Biochemist: The target is an SgcJ/EcaC family oxidoreductase from Pseudomonadota, possibly just one domain. Its sequence is MEHERRNIEQLMRRYITAWHEQNWDDWGQLFEKESDFISWRGWWGRTRDENVTLHRATPTAIESQMVNYSLTTEKVAFLSESIALVHAKWTWRDFSEDVSPPSDREGLLTMVLVKNDGDWLIRALHNSRVIE

Our starting minibinder is DDEEVELELEDLDGDDDDYELRLIVDGNTLTLEFSEDDAREFVLEVVDRDFEFSEFAKIFKALQEETREIRENGFPKGADVLEKVLTKLYSLLI

Here is the predicted structure of the unmutated complex.
Amino acid sequence: MEHERRNIEQLMRRYITAWHEQNWDDWGQLFEKESDFISWRGWWGRTRDENVTLHRATPTAIESQMVNYSLTTEKVAFLSESIALVHAKWTWRDFSEDVSPPSDREGLLTMVLVKNDGDWLIRALHNSRVIE
Amino acid sequence: DDEEVELELEDLDGDDDDYELRLIVDGNTLTLEFSEDDAREFVLEVVDRDFEFSEFAKIFKALQEETREIRENGFPKGADVLEKVLTKLYSLLI
Repeated sequence: MEHERRNIEQLMRRYITAWHEQNWDDWGQLFEKESDFISWRGWWGRTRDENVTLHRATPTAIESQMVNYSLTTEKVAFLSESIALVHAKWTWRDFSEDVSPPSDREGLLTMVLVKNDGDWLIRALHNSRVIE
Repeated sequence: DDEEVELELEDLDGDDDDYELRLIVDGNTLTLEFSEDDAREFVLEVVDRDFEFSEFAKIFKALQEETREIRENGFPKGADVLEKVLTKLYSLLI
């Protein structure tokens, strides 16, 4: 259990590293081929390929801001030897959609991870945003 | 999921800055006249159509390619409007 927690923590580090580098191939390899990605507005990608394709098309205005996105793992719970639940908090400092003054955003990711042949992969990811 | 996503740019009256973009998805047309008001309404209409995720991804990619093309072809104001549209649409992922 301790080594599995360490492996999941490494997966979460790979997630944010690949995000910051915009290495969508490495980022995509963290997901199972048939996996769910659900945005905070409810859009639901049902495959890794759909998810990667959308992220690869990140707008230039957003690319320059991605270094300001951070992700902190808040909880790892093992539901079985091969299924884990992860909650992580994200913050995006100084987020700007145009030339107006930037503002901070925050929210939560909930992930279901599945272990196959010693490897943990994301089977489902649900993104939420805290709205004030 | 094997839908067609097409973009057509139309010169409304021969003015270099007077264009209309038509987004066509399965025969349904959404229109943008490259103003901030139309950009906001266009984003709302895309969201209201409740496209499948795969269709949304194709729309997003098509708009991104069009933005690059019109900027390279001398319509920077239109490209700036499309970048705002793209940024708003992408915010639905974060």

Where does it sit?

Structural biologist: Its second and third helices cover the target's W43 strand, the stretch from E50 to I62, and the loop bearing F95 and E97. All structures and outcomes here are computed, so experiments might tell a different story.

Biochemist: What happens with the binder replacements F51Y and Q64Y?

Structural biologist: The model finds this variant less likely to bind and cannot place it reliably. Loop residue F51 originally grazes target W43, while Q64 hydrogen-bonds to the backbone of target A57 and T58. Either replacement could be responsible.

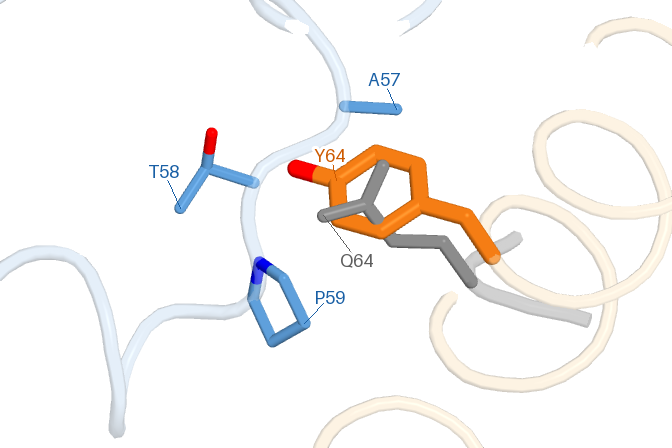
Q64Y near target A57, T58 and P59, with the old side chain gray, the new one orange and target residues blue. Here and below, any dashes link polar atoms that lie close in one sampled model; the text goes by what most predictions agree on, which may be fewer bonds.

Biochemist: And I94T, at the binder's tail?

Structural biologist: Predicted binding is about as likely as before. Packing against target W19, W92 and F95 gives way to a backbone hydrogen bond with N127.

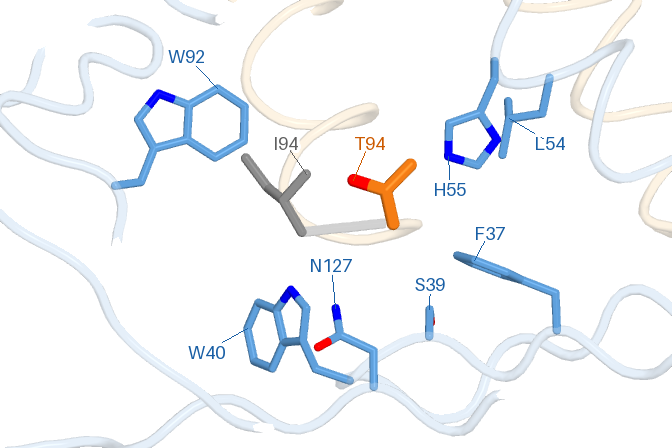
I94T among target W40, W92 and N127.

Biochemist: What about L92Y, in the third helix?

Structural biologist: The model sees little difference. Tyrosine keeps the backbone bond to target S39 and the packing on R41, trading W43 for W40.

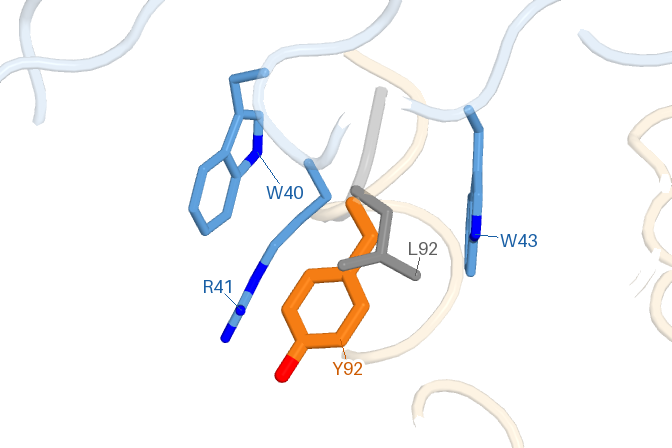
L92Y beside target W40, R41 and W43.

Biochemist: S54D, in the second helix?

Structural biologist: That is less likely to bind, by the model, with no dependable pose. Serine just brushes target E50, so aspartate may introduce charge repulsion.

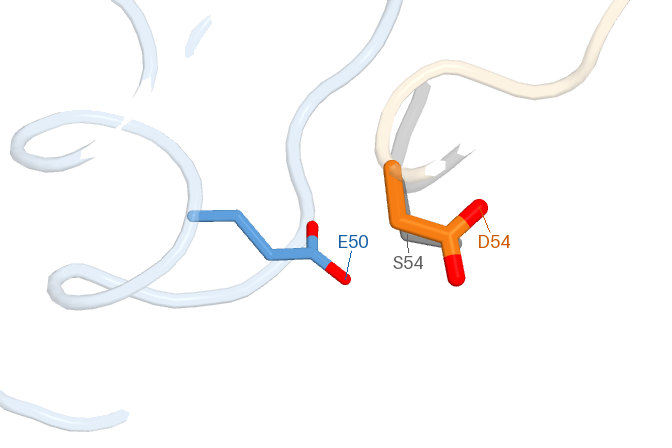
S54D beside target E50.

Biochemist: How do T87N and I94L fare together?

Structural biologist: The predicted chance of binding holds steady. Asparagine keeps target E97, loses I62 and hydrogen-bonds to D98. Leucine retains only W92 of the tail's aromatic partners but adds a backbone bond to N127.

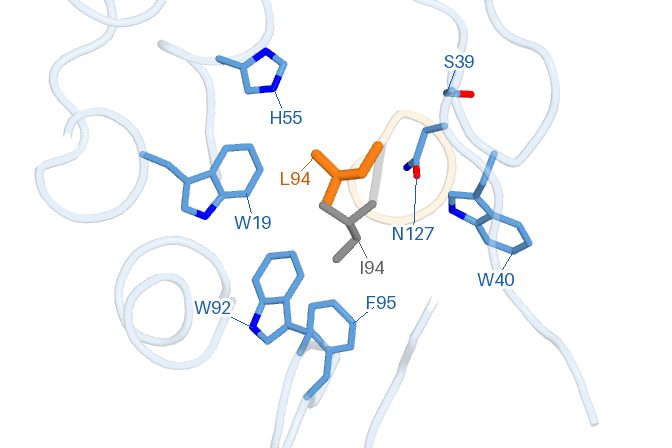
I94L among target W19, W92, F95 and N127.

Biochemist: And L93Y, near the third helix's end?

Structural biologist: Binding becomes less likely in the model, and the pose is uncertain. Leucine rests against target L54, where a rigid ring may not fit.

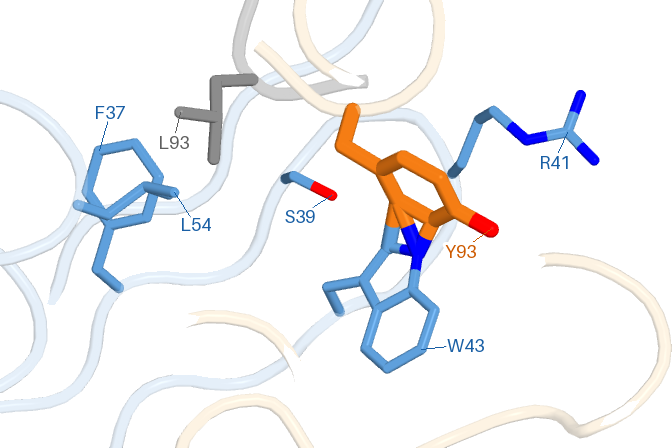
L93Y near target S39, W43 and L54.

Biochemist: What does S54Y do?

Structural biologist: It is about equally likely to bind, by the model. Tyrosine lies against target E50 and adds a backbone bond to it, though binder F60 loses target P59. Aspartate's problem therefore seems unrelated to size.

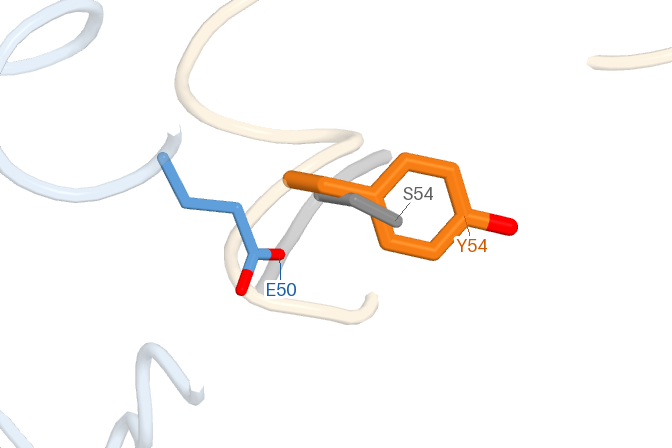
S54Y beside target E50.

Biochemist: And L92V?

Structural biologist: The model rates it less likely to bind and offers no trustworthy placement. Leucine and tyrosine both reach target R41. Valine is shorter and branches near the backbone, which may suit this helical position poorly.

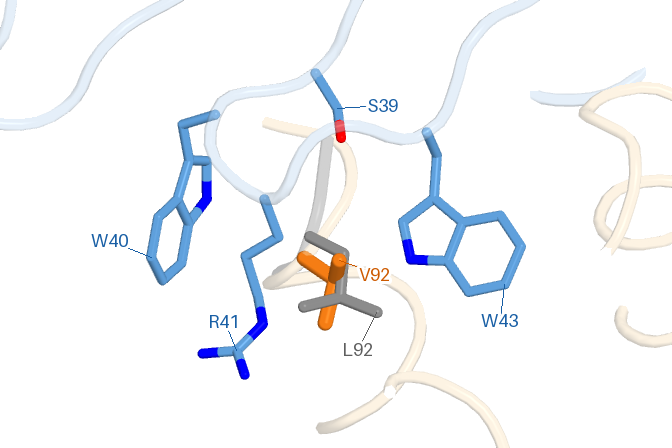
L92V near target S39, W40, R41 and W43.

Biochemist: What about Y90W, in the third helix?

Structural biologist: This variant is more likely to bind, by the model, and becomes the running best. Tryptophan keeps tyrosine's contacts with target T58, P59 and I62 and also reaches W92. Its larger ring probably fills this mostly nonpolar patch better.

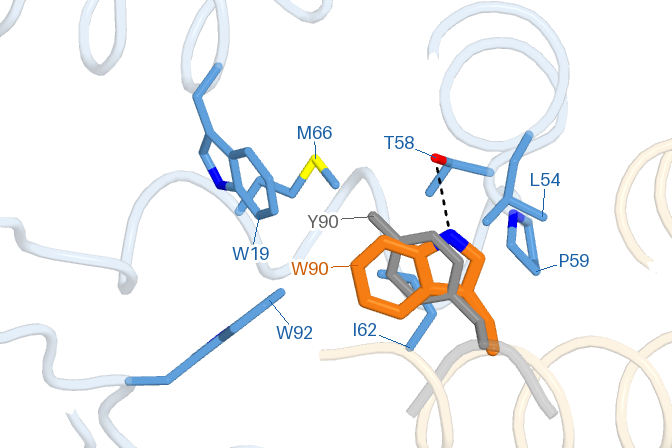
Y90W among target T58, P59, I62 and W92.

Biochemist: Then L86A, one helical turn earlier?

Structural biologist: Binding is again predicted to be more likely, so we carry L86A forward too. Alanine touches target P59 just as leucine does, and the contacts don't explain the gain.

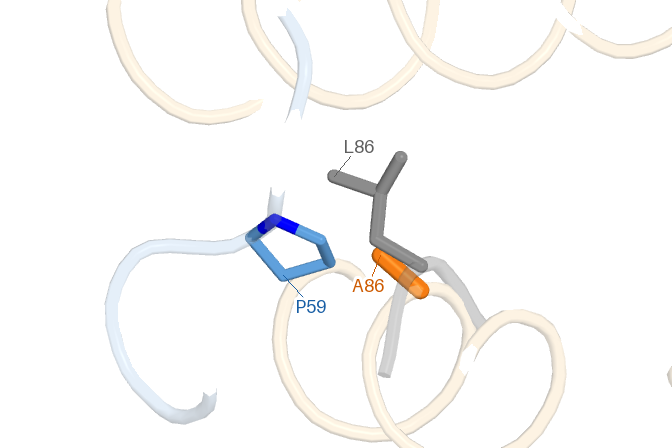
L86A beside target P59.

Biochemist: What if T87V and L92M are added?

Structural biologist: The modelled likelihood hardly moves, and neither is kept. Valine packs on target I62 and E97 like threonine. Position 92 now only skims target W40 and R41, whether leucine or methionine.

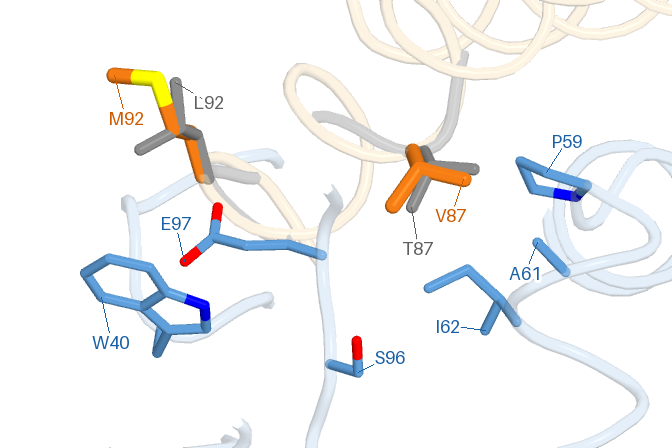
T87V and L92M near target W40, I62 and E97.

Biochemist: And Q64K with L92M?

Structural biologist: By the model, that pair is more likely to bind, and both join the running best. Glutamine by now only packs on target A57. Lysine keeps that, hydrogen-bonds to the R56 and T58 backbone and forms a salt bridge with E63. Methionine stays peripheral, so lysine is the likelier cause, though it is not tested alone.

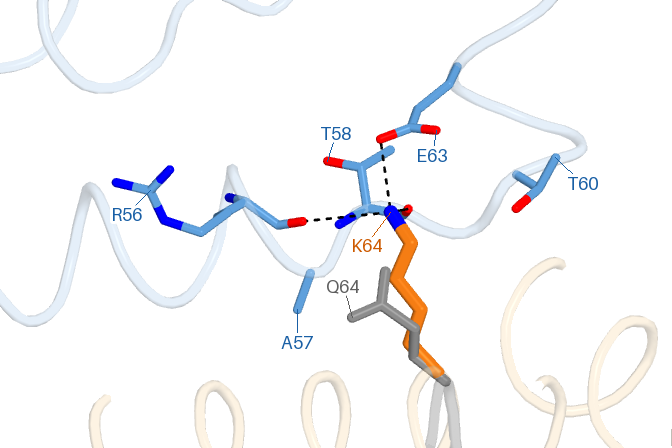
Q64K near target R56, A57, T58 and E63.

Biochemist: S91T, in the third helix?

Structural biologist: Its predicted prospects are much the same. Threonine still packs on target F95 and E97 but loses serine's hydrogen bonds to E97 and R105, which suggests they are dispensable.

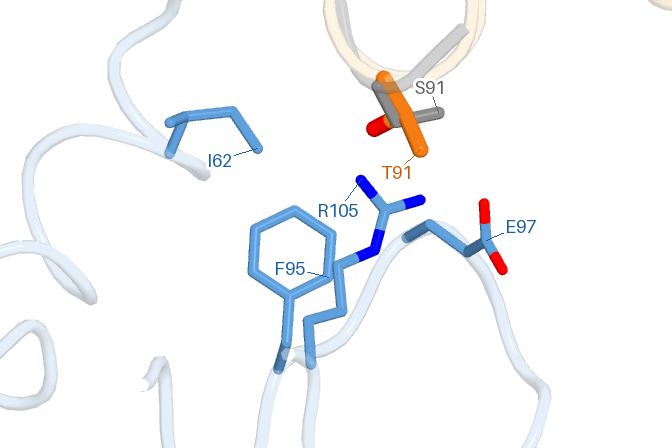
S91T near target F95, E97 and R105.

Biochemist: What about S54D with S91Q?

Structural biologist: The model makes binding less likely. Aspartate gains a backbone bond to target E50 but puts like charges together, while glutamine loses the same bonds as threonine. S54D's earlier showing makes it the main suspect, without clearing S91Q.

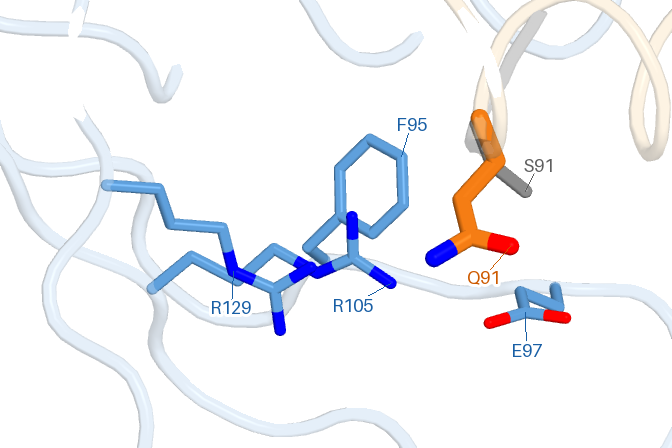
S91Q near target F95, E97 and R105.

Biochemist: A57Q, in the binder's second helix?

Structural biologist: That is far less likely to bind, by the model. Alanine nestles against target T53 and L54. Glutamine keeps both and bonds to E50's backbone, but binder F53 loses target F37 and N51. The extra bulk may push the helix out of position.

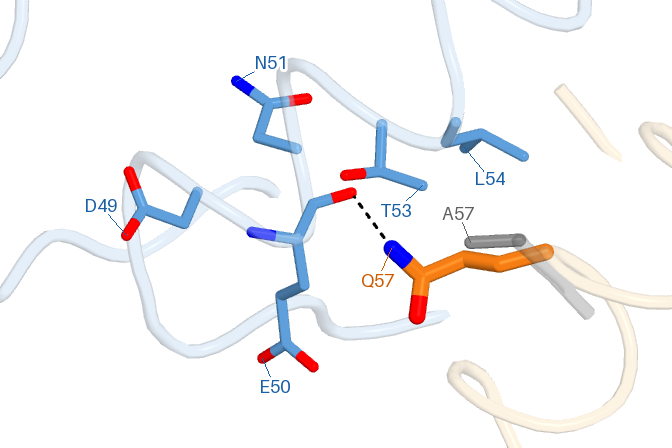
A57Q near target E50, T53 and L54.

Biochemist: And F60Y, a turn further along?

Structural biologist: The predicted chance of binding falls sharply, and no reliable pose emerges. Phenylalanine sits against target L54, where an added hydroxyl may lack room or a polar partner.

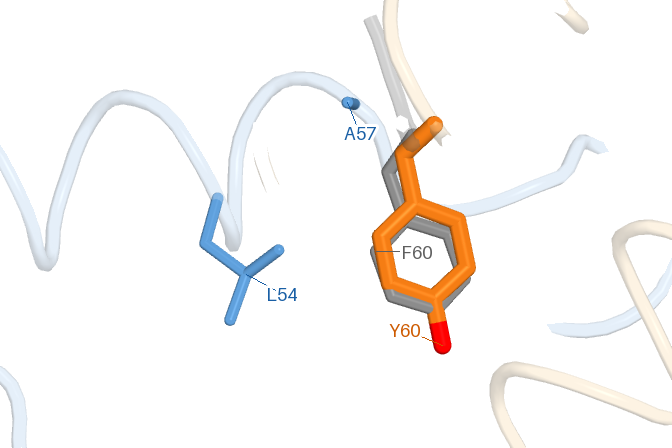
F60Y beside target L54 and A57.

Biochemist: What does F53W do?

Structural biologist: It makes binding less likely, according to the model. Tryptophan keeps all of phenylalanine's partners, including target F37, W43, W44 and L54, and adds a bond to E50's backbone. The contacts leave the decline unexplained.

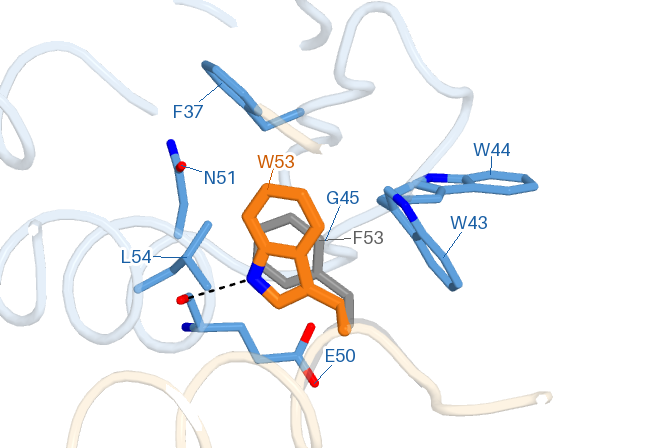
F53W among target F37, W43, W44, E50 and L54.

Biochemist: And F56Y, in the same helix?

Structural biologist: Binding is predicted to be about as likely. Either ring lies against target W43, apparently with room for the hydroxyl.

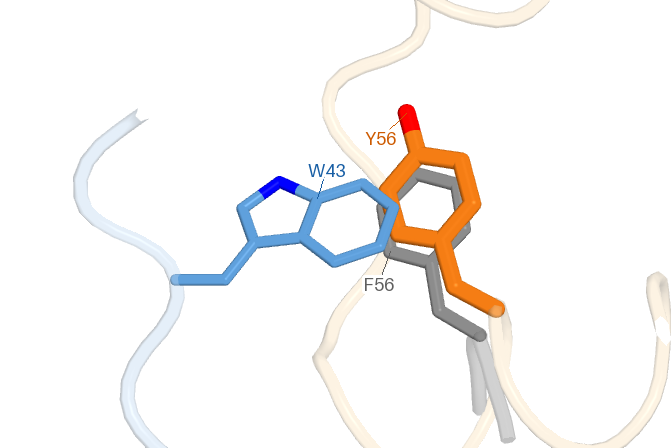
F56Y beside target W43.

Biochemist: What about T87V with L93E?

Structural biologist: This variant is more likely to bind, by the model, and both replacements stay. Valine keeps target I62 but loses E97. Leucine 93 now packs on target W43, whereas glutamate hydrogen-bonds to it and forms a salt bridge with R41, preserving the backbone bond to S39. T87V's earlier pairing was neutral, which points toward glutamate without isolating it.

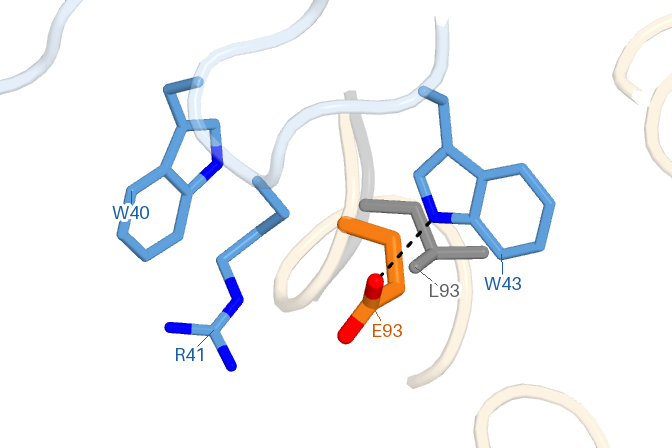
L93E near target W40, R41 and W43.

Biochemist: Which design is best overall?

Structural biologist: That one, carrying Q64K, L86A, T87V, W90 in place of Y90, L92M and L93E. The model finds it far more likely to bind than the start and is confident of its interface. Its sequence is DDEEVELELEDLDGDDDDYELRLIVDGNTLTLEFSEDDAREFVLEVVDRDFEFSEFAKIFKALKEETREIRENGFPKGADVLEKVAVKLWSMEI

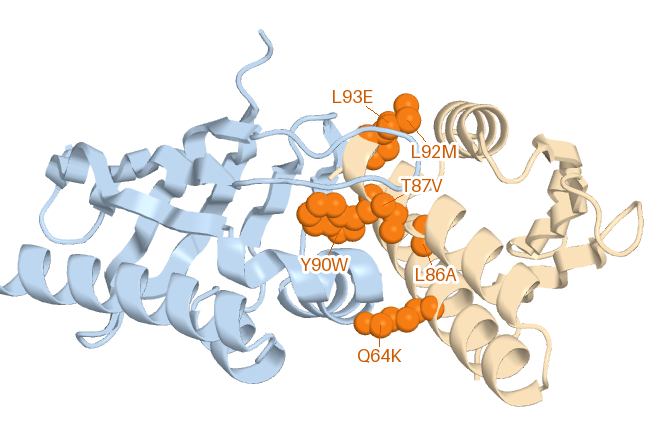
The final complex, with the target pale blue, the binder pale orange and changed side chains as orange spheres.

Biochemist: So what does this target want from a binder?

Structural biologist: The predictions favor a nonpolar core with complementary charges around it. On the binder's second helix, that means phenylalanine at 53 against target W43 and its neighbors, an aromatic ring at 56, and small A57 and phenylalanine 60 against target L54. On the third, they favor tryptophan at 90 against target P59, I62 and W92, with alanine at 86. Lysine at 64 facing target E63 and glutamate at 93 facing target R41 look useful, though each arrives with another replacement.

They disfavor enlarging binder positions 53, 57 or 60 as tried here, aspartate at 54 near target E50, valine at 92 and tyrosine at 93. Positions 87 and 94 appear more forgiving, and an extra hydrogen bond alone does not promise better predicted binding.